This site on the CdiI immunity protein domain-containing protein, a bacterial target, poses a problem of charge. Glutamates and aspartates crowd its helices and loops, with arginines and a few aromatic and aliphatic side chains among them. A binder must cover groups that are comfortable in water and repay the cost of taking that water away. Every structure and every effect on binding described here is a computed prediction, not a measurement.

Target sequence: MPIDNQQVTAHPFLRGLYSSDYYPDHVVDLGRAILLRLCERIEAERPADLDALYVLTQAATEEFNDLQTAFEEADSEIETVAREVIAEDFWFVARAYGFPDADVEELIGTRDW

The starting design, a 66-residue minibinder: SLEAIIEKYRERAIRQRNDFAEVMERLVEQGASEKRLRKEAEFAKKDHRRLMARFRREVLEYLENQ

Structure prediction before any mutation:
Amino acid sequence: MPIDNQQVTAHPFLRGLYSSDYYPDHVVDLGRAILLRLCERIEAERPADLDALYVLTQAATEEFNDLQTAFEEADSEIETVAREVIAEDFWFVARAYGFPDADVEELIGTRDW
Amino acid sequence: SLEAIIEKYRERAIRQRNDFAEVMERLVEQGASEKRLRKEAEFAKKDHRRLMARFRREVLEYLENQ
């Protein structure tokens, strides 16, 4: 399902991770795909309020939990820098879909990173 | 080699420490709330525990296969 939001399609998801050799591109690609699928779900489901948005973002956050193993297998890790970059993009998604009051800690509340 | 494993995890520990210090300094300069600072420290502690577990596992696996 294509994303209609032009702000999202123009956004360089996880750019801070691609700029560092410590984060292998092929694993970061999987993270970018998680965020793009989140955007597709938001467009399809049209969450009416923050609680509905948080259900979707927390599910995407759990996919990042699962991605931790892939980072480890590639001699990398989700740590302070990656955590910050990923959280910023979750906040970008919330803003891009009309939720500027979203709490980042709720958006990623199900994380183990 | 065992020396290579040790050096890898030494470098990762240094990276974790430097990244944590840098982010904490930035958050303090930006006036981040105590709640935000506590959460960052909480997850930095979790990062350290995870790193040590991986280090121990790799050392033990290396020794098992000698």

The binder meets the target with two helices, the first through positions 8 to 26 and the second through positions 39 to 54. Each candidate is made from the current lead, initially this starting design, and all changes are to the binder.

## Candidate 1: position 15

The change p.Arg15Trp is predicted to impair binding. Arg15, on the first helix, rests against target Tyr22. An indole could in principle stack on that ring, but the variant has no reliable placement, so the cause is unclear. Arg15 stays.

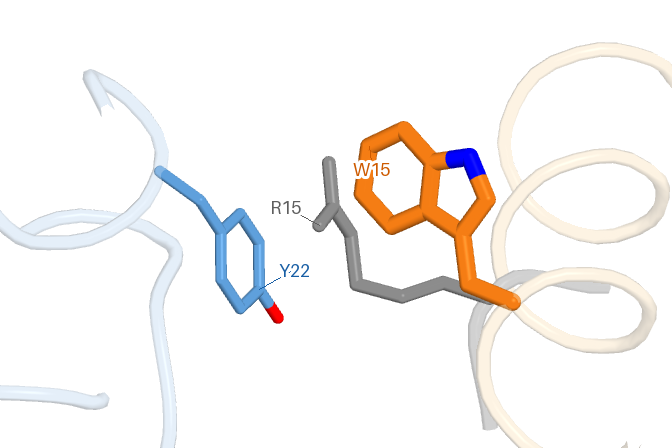
The p.Arg15Trp site beside target Tyr22, with the old side chain in gray, the new one in orange and the target's residues in blue. Dashes in these pictures mark polar contacts in a single prediction; the discussion ignores those that don't recur across predictions.

## Candidate 2: position 16

With p.Gln16Lys, predicted binding is about the same. Gln16 hydrogen-bonds from the first helix to target Glu77. Lysine offers a complementary charge, but its position is uncertain and no benefit appears, so the current lead keeps glutamine.

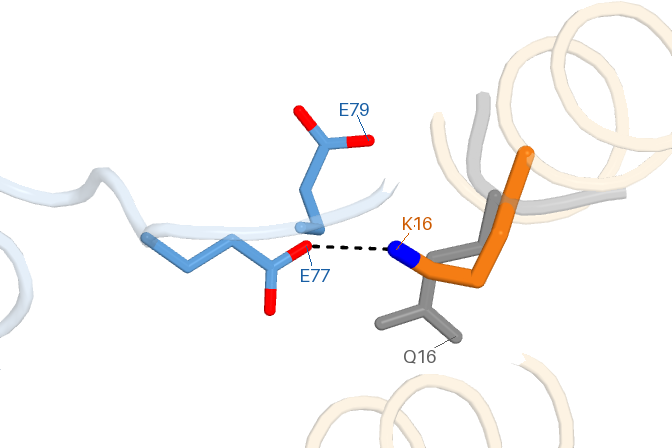
The p.Gln16Lys site with target Glu77 and Glu79.

## Candidate 3: positions 15 and 40

Together, p.Arg15Glu and p.Glu40Ala are predicted to impair binding, and neither is kept. Arg15 lies against target Tyr22, while Glu40, on the second helix, touches target Thr80 and forms a salt bridge with target Arg83. The new contacts are unresolved. Either adding an acid near an acidic surface or removing the bridge could be responsible.

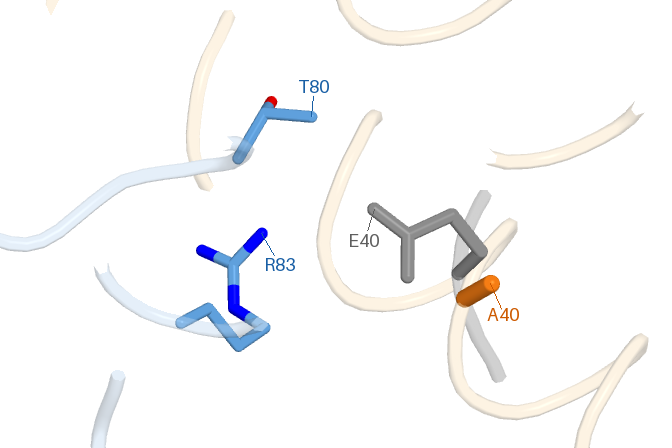
The p.Glu40Ala site with target Thr80 and Arg83.

## Candidate 4: position 50

Binding is expected to suffer with p.Arg50Leu. Arg50, on the second helix, donates a hydrogen bond to the backbone of target Asp112. A leucine side chain cannot do this, a plausible reason even without a dependable model of the variant. Arg50 remains.

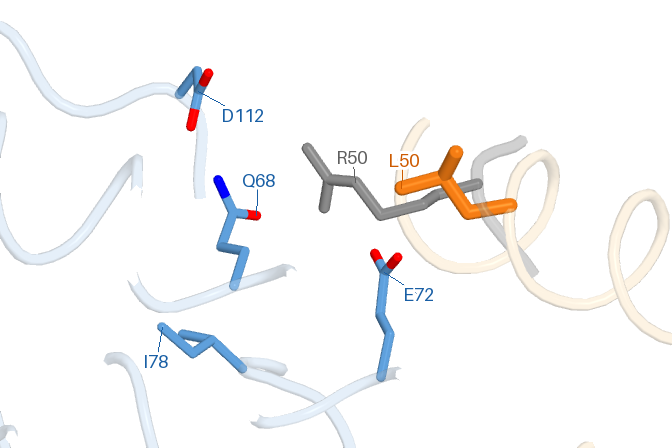
The p.Arg50Leu site with target Gln68, Glu72, Ile78 and Asp112.

## Candidate 5: position 39

The change p.Lys39Arg is predicted to impair binding and is dropped. Lys39, on the second helix, lies against target Glu105 in a salt bridge. Arginine preserves the charge, so its broader tip may fit less well, though its geometry is too uncertain to tell.

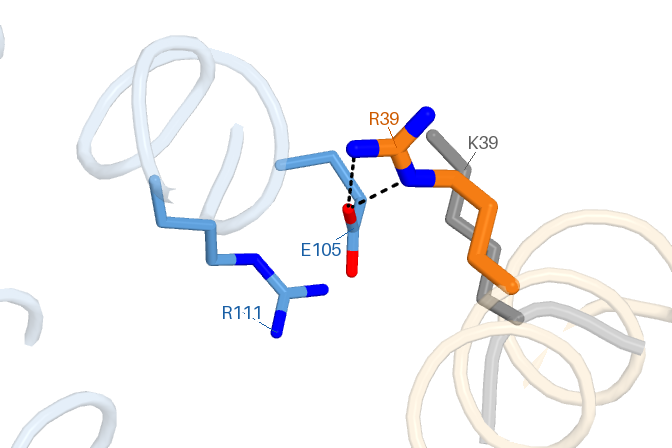
The p.Lys39Arg site with target Glu105 and Arg111.

## Candidate 6: positions 19 and 54

Combining p.Asp19Trp with p.Arg54Thr impairs predicted binding, and the current lead stands. Asp19, on the first helix, touches target Val81 and the like-charged Glu79. Arg54, on the second, forms salt bridges with target Glu72 and Glu77. With no trustworthy structure for the pair, the bulk of tryptophan and the loss of arginine's charge are both possible causes.

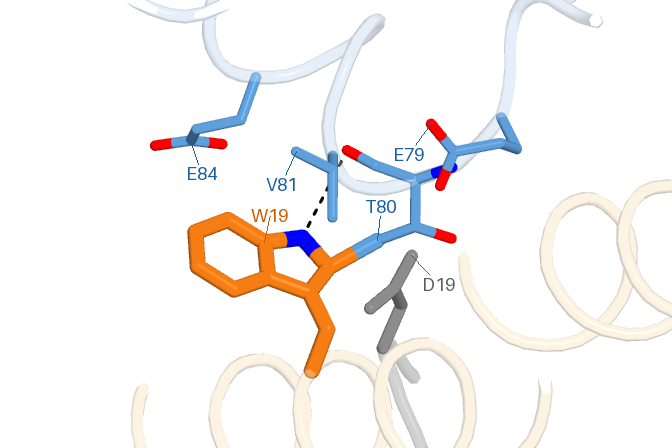
The p.Asp19Trp site with target Glu79, Thr80, Val81 and Glu84.

## Candidate 7: position 43

The prediction for p.Phe43Arg is impaired binding. Phe43, on the second helix, nestles against target Arg83, Arg111 and Trp113. Arginine cannot be placed with confidence, but it would bring positive charge toward the target's arginines, making repulsion a reasonable inference. The change is set aside.

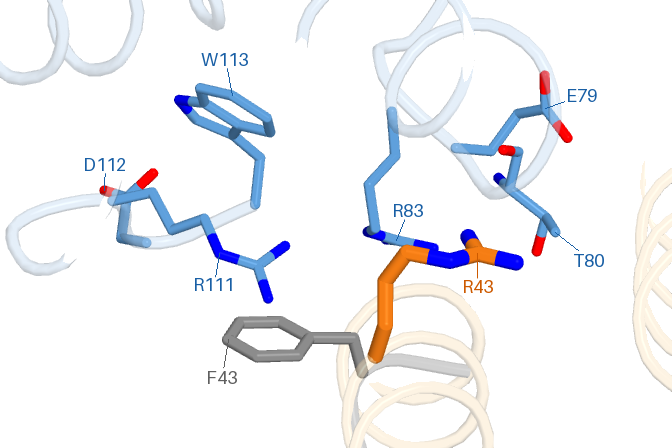
The p.Phe43Arg variant laid onto the earlier design's pose, near target Arg83, Arg111 and Trp113.

## Candidate 8: position 15

Introducing p.Arg15Phe is predicted to impair binding. Whether phenylalanine takes over the contact with target Tyr22 is unresolved. Both aromatic replacements fare worse than arginine, which suggests that its charge or flexibility matters. The current lead keeps Arg15.

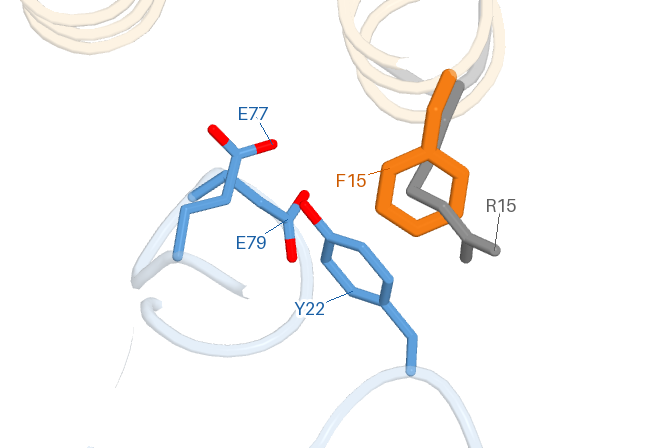
The p.Arg15Phe site with target Tyr22, Glu77 and Glu79.

## Candidate 9: position 23

The change p.Val23Phe is predicted to improve binding. Val23, on the first helix, touches target Thr80, whereas phenylalanine also reaches target Glu84. Elsewhere, binder Glu40 loses its salt bridge to target Arg83, and binder Lys46 no longer leans on target Asp112. The ring's wider coverage appears to outweigh these losses, and this candidate becomes the current lead.

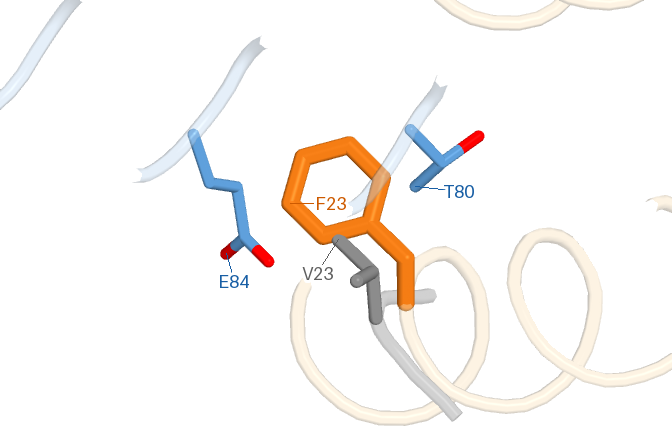
The p.Val23Phe site with target Thr80 and Glu84.

## Candidate 10: position 43

With p.Phe43Lys, computed binding is impaired, so the change is not carried forward. It removes the ring lying against target Arg83, Arg111 and Trp113, and no clear arrangement takes its place. As with arginine, positive charge seems poorly suited to this patch.

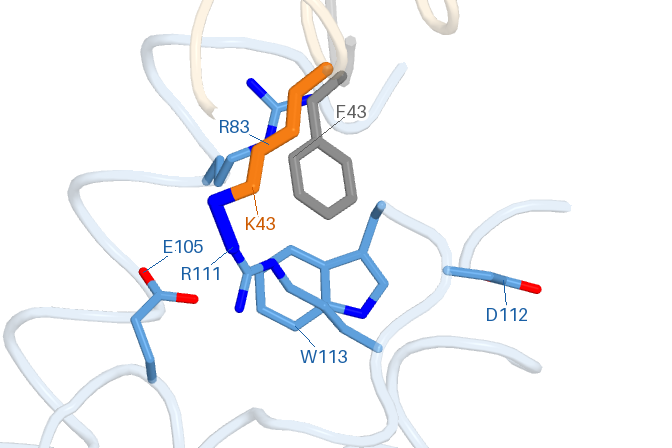
The p.Phe43Lys site with target Arg83, Glu105, Arg111, Asp112 and Trp113.

## Candidate 11: position 39

The change p.Lys39Asn leaves predicted binding essentially level. In the current lead, Lys39 pairs with target Glu105 but also sits near positively charged target Arg111. Asparagine still touches Glu105, trading the salt bridge for a hydrogen bond and shedding the charge conflict.

Meanwhile, binder Arg12 and Arg15 lose packing against target Asp75 and Tyr22, respectively. Binder Arg50 gives up its bond to the target Asp112 backbone and comes near target Arg83. Gains and losses may cancel, and Lys39 stays.

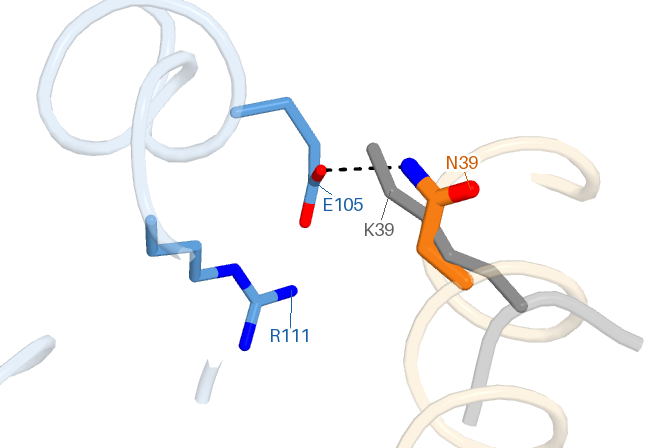
The p.Lys39Asn site with target Glu105 and Arg111.

## Candidate 12: positions 47 and 50

The pair p.Asp47Pro and p.Arg50Ala is predicted to impair binding severely and is discarded. Asp47 touches target Glu79 and bridges to target Arg83, while Arg50 engages both the backbone and the carboxylate of target Asp112. The variant's structure is uncertain, but neither replacement can form a salt bridge, and proline may also distort the second helix.

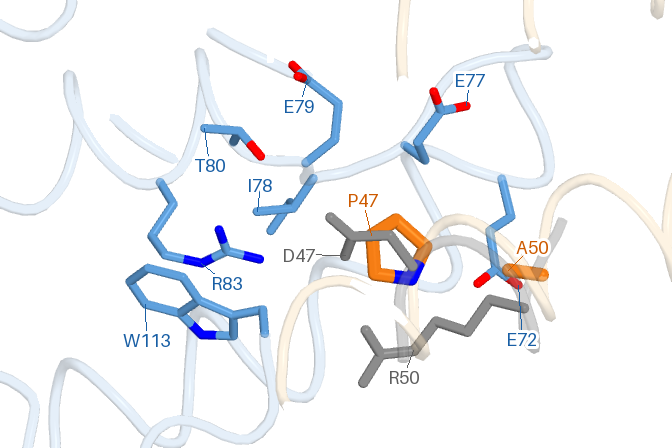
The p.Asp47Pro and p.Arg50Ala sites with target residues including Glu72, Glu79, Arg83 and Trp113.

## Candidate 13: positions 40 and 54

Making p.Glu40Arg with p.Arg54Phe greatly impairs modelled binding. In the current lead, Glu40 sits near like-charged target Glu105. Arg54 lies along target Glu72, bonds to its backbone and pairs with target Asp75. Losing these polar links could explain the result, but the new contacts are unknown and neither change is tested alone. Both are dropped.

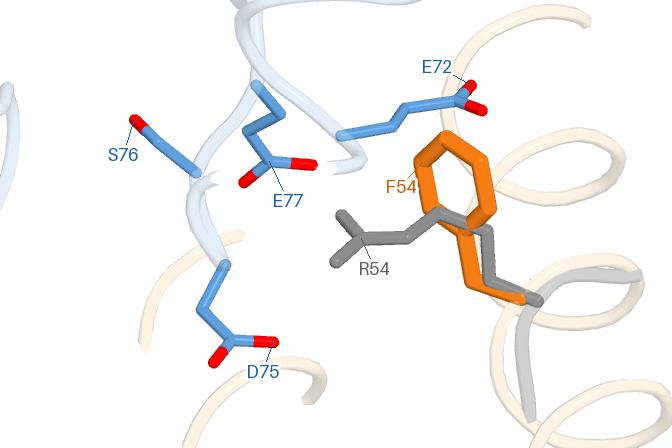
The p.Arg54Phe site, with the variant laid onto the earlier design's pose, beside target Glu72, Asp75, Ser76 and Glu77.

## Candidate 14: positions 23 and 40

For p.Phe23Glu with p.Glu40Trp, the prediction is sharply impaired binding. Glutamate replaces the ring covering target Thr80 and Glu84 and may repel the latter. Tryptophan removes an acid near target Glu105 but adds considerable bulk. No credible arrangement emerges, the effects cannot be separated, and the current lead holds.

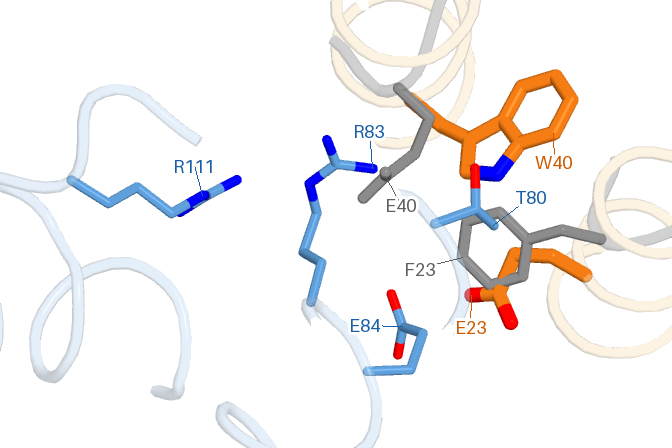
The p.Phe23Glu and p.Glu40Trp sites with target Thr80, Arg83, Glu84 and Arg111.

## Candidate 15: positions 12 and 43

Together, p.Arg12Gln and p.Phe43Asp are predicted to improve binding greatly, and both enter the current lead. On the first helix, Gln12 keeps arginine's hydrogen bond to the backbone of target Asp75, but not its packing or salt bridge. Asp43 gives up the ring's packing against target Arg111 and Trp113, stays against target Arg83, and forms salt bridges with Arg83 and Arg111.

Binder Lys8 and Asp19 gain packing against target Asp75 and Glu79, respectively. Binder Glu58 is no longer close to target Asp75, although binder Lys46 now sits near target Arg111. Charge pairing at position 43 would fit the setbacks with arginine and lysine there, but neither change can be credited alone.

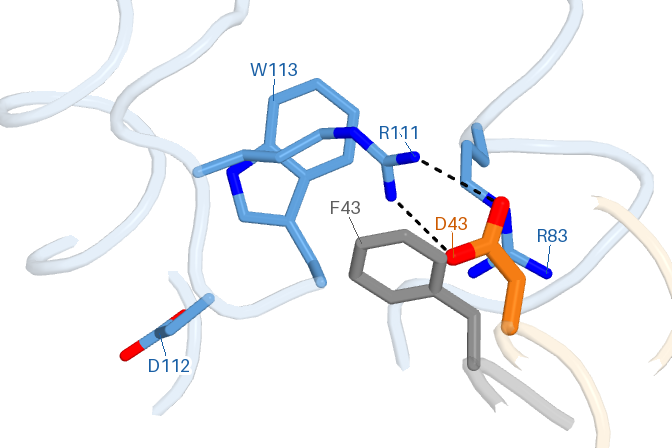
The p.Phe43Asp site with target Arg83, Arg111, Asp112 and Trp113.

## Candidate 16: position 23

The change p.Phe23Ile is predicted to impair binding heavily. Like valine, isoleucine touches target Thr80 without reaching Glu84, and binder Asp19 shifts its packing from target Glu79 to Thr80. Hydrophobicity alone seems insufficient without the ring's reach. Phe23 is retained.

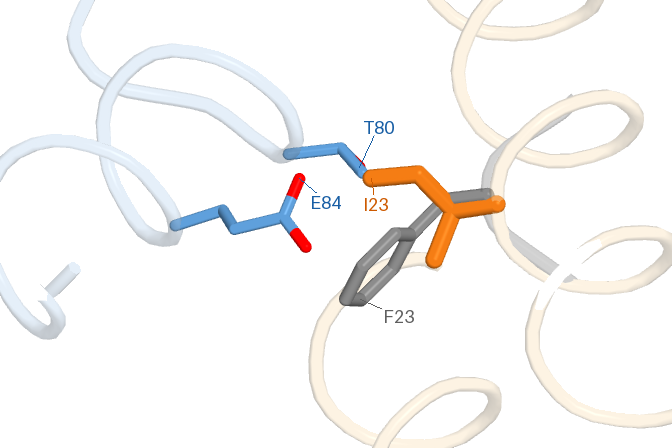
The p.Phe23Ile site with target Thr80 and Glu84.

## Candidate 17: position 19

With p.Asp19Asn, binding is predicted to improve. Aspartate presses a negative charge against target Glu79. Asparagine, nearly the same size, keeps the packing against target Glu79 and Val81 and hydrogen-bonds to Glu79. Turning repulsion into attraction probably explains the gain, even though binder Glu40 now lies near target Glu84. Asn19 joins the current lead.

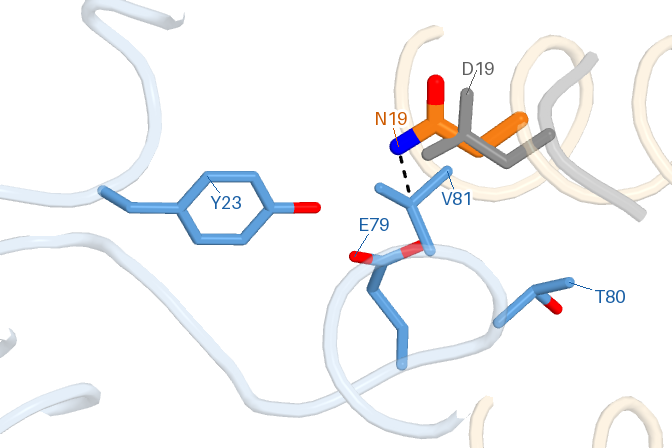
The p.Asp19Asn site with target Tyr23, Glu79, Thr80 and Val81.

## Candidate 18: position 44

Introducing p.Ala44Tyr improves predicted binding, and the change is carried forward. Ala44, on the second helix, only grazes target Thr80 and Arg83, and tyrosine merely brushes Arg83. These contacts do not explain the gain.

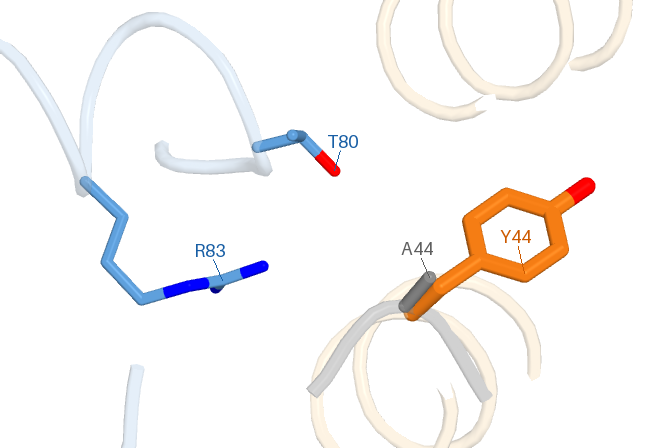
The p.Ala44Tyr site with target Thr80 and Arg83.

## Candidate 19: position 45

The change p.Lys45Arg makes no appreciable difference to predicted binding. Neither side chain holds a lasting contact with the target from this second-helix position, and the charge is conserved. Lys45 stays.

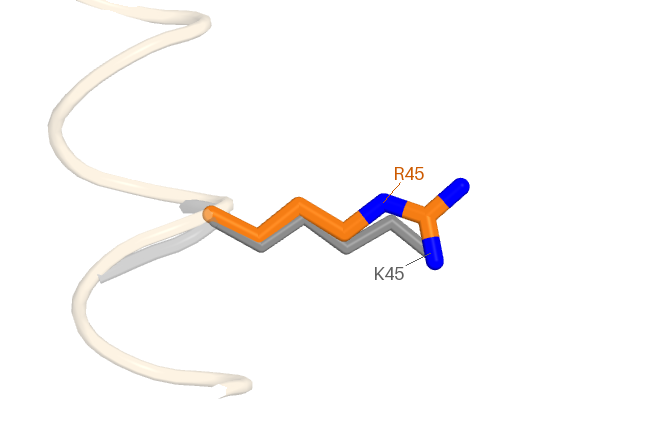
The p.Lys45Arg site, with no target residue close enough to be drawn.

## The resulting design

Candidate 18 is the best overall, carrying p.Arg12Gln, p.Asp19Asn, p.Val23Phe, p.Phe43Asp and p.Ala44Tyr. It is predicted to bind far better than the starting design, and its interface is modelled with confidence.

Final sequence: SLEAIIEKYREQAIRQRNNFAEFMERLVEQGASEKRLRKEAEDYKKDHRRLMARFRREVLEYLENQ

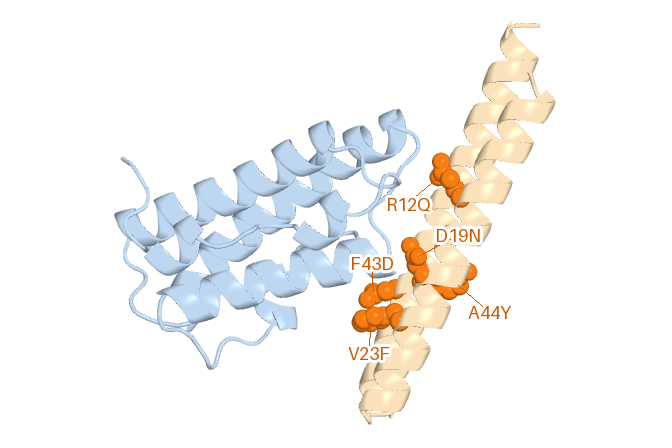
The whole final complex, with the target in pale blue, the binder in pale orange and the side chains that differ from the start as orange spheres.

## What this target wants

The predictions favor matching charge locally across this mostly acidic site. On the binder's first helix, they favor an aromatic ring at position 23, spanning target Thr80 and Glu84, and a neutral amide at 19, bonding to target Glu79. Arginine is preferred at 15, against target Tyr22. Binder Lys8 and Gln12 engage target Asp75, and binder Gln16 meets target Glu77.

On the second helix, the favored design has aspartates at 43 and 47 facing target Arg83, with the former also reaching target Arg111. Lysines at 39 and 46 meet target Glu105 and Asp112, although asparagine serves about as well at 39. Arginines at 50 and 54 pair with target Glu72. Tyrosine is favored at 44 for no evident structural reason. Support for Gln12, Asp43, Asp47 and Arg54 comes from paired changes and is less direct.

The predictions argue against positive charge at 43, smaller branched side chains at 23, aromatics at 15, arginine at 39 and leucine at 50. More tentatively, they also discourage proline within the second helix and removing the charge at 54.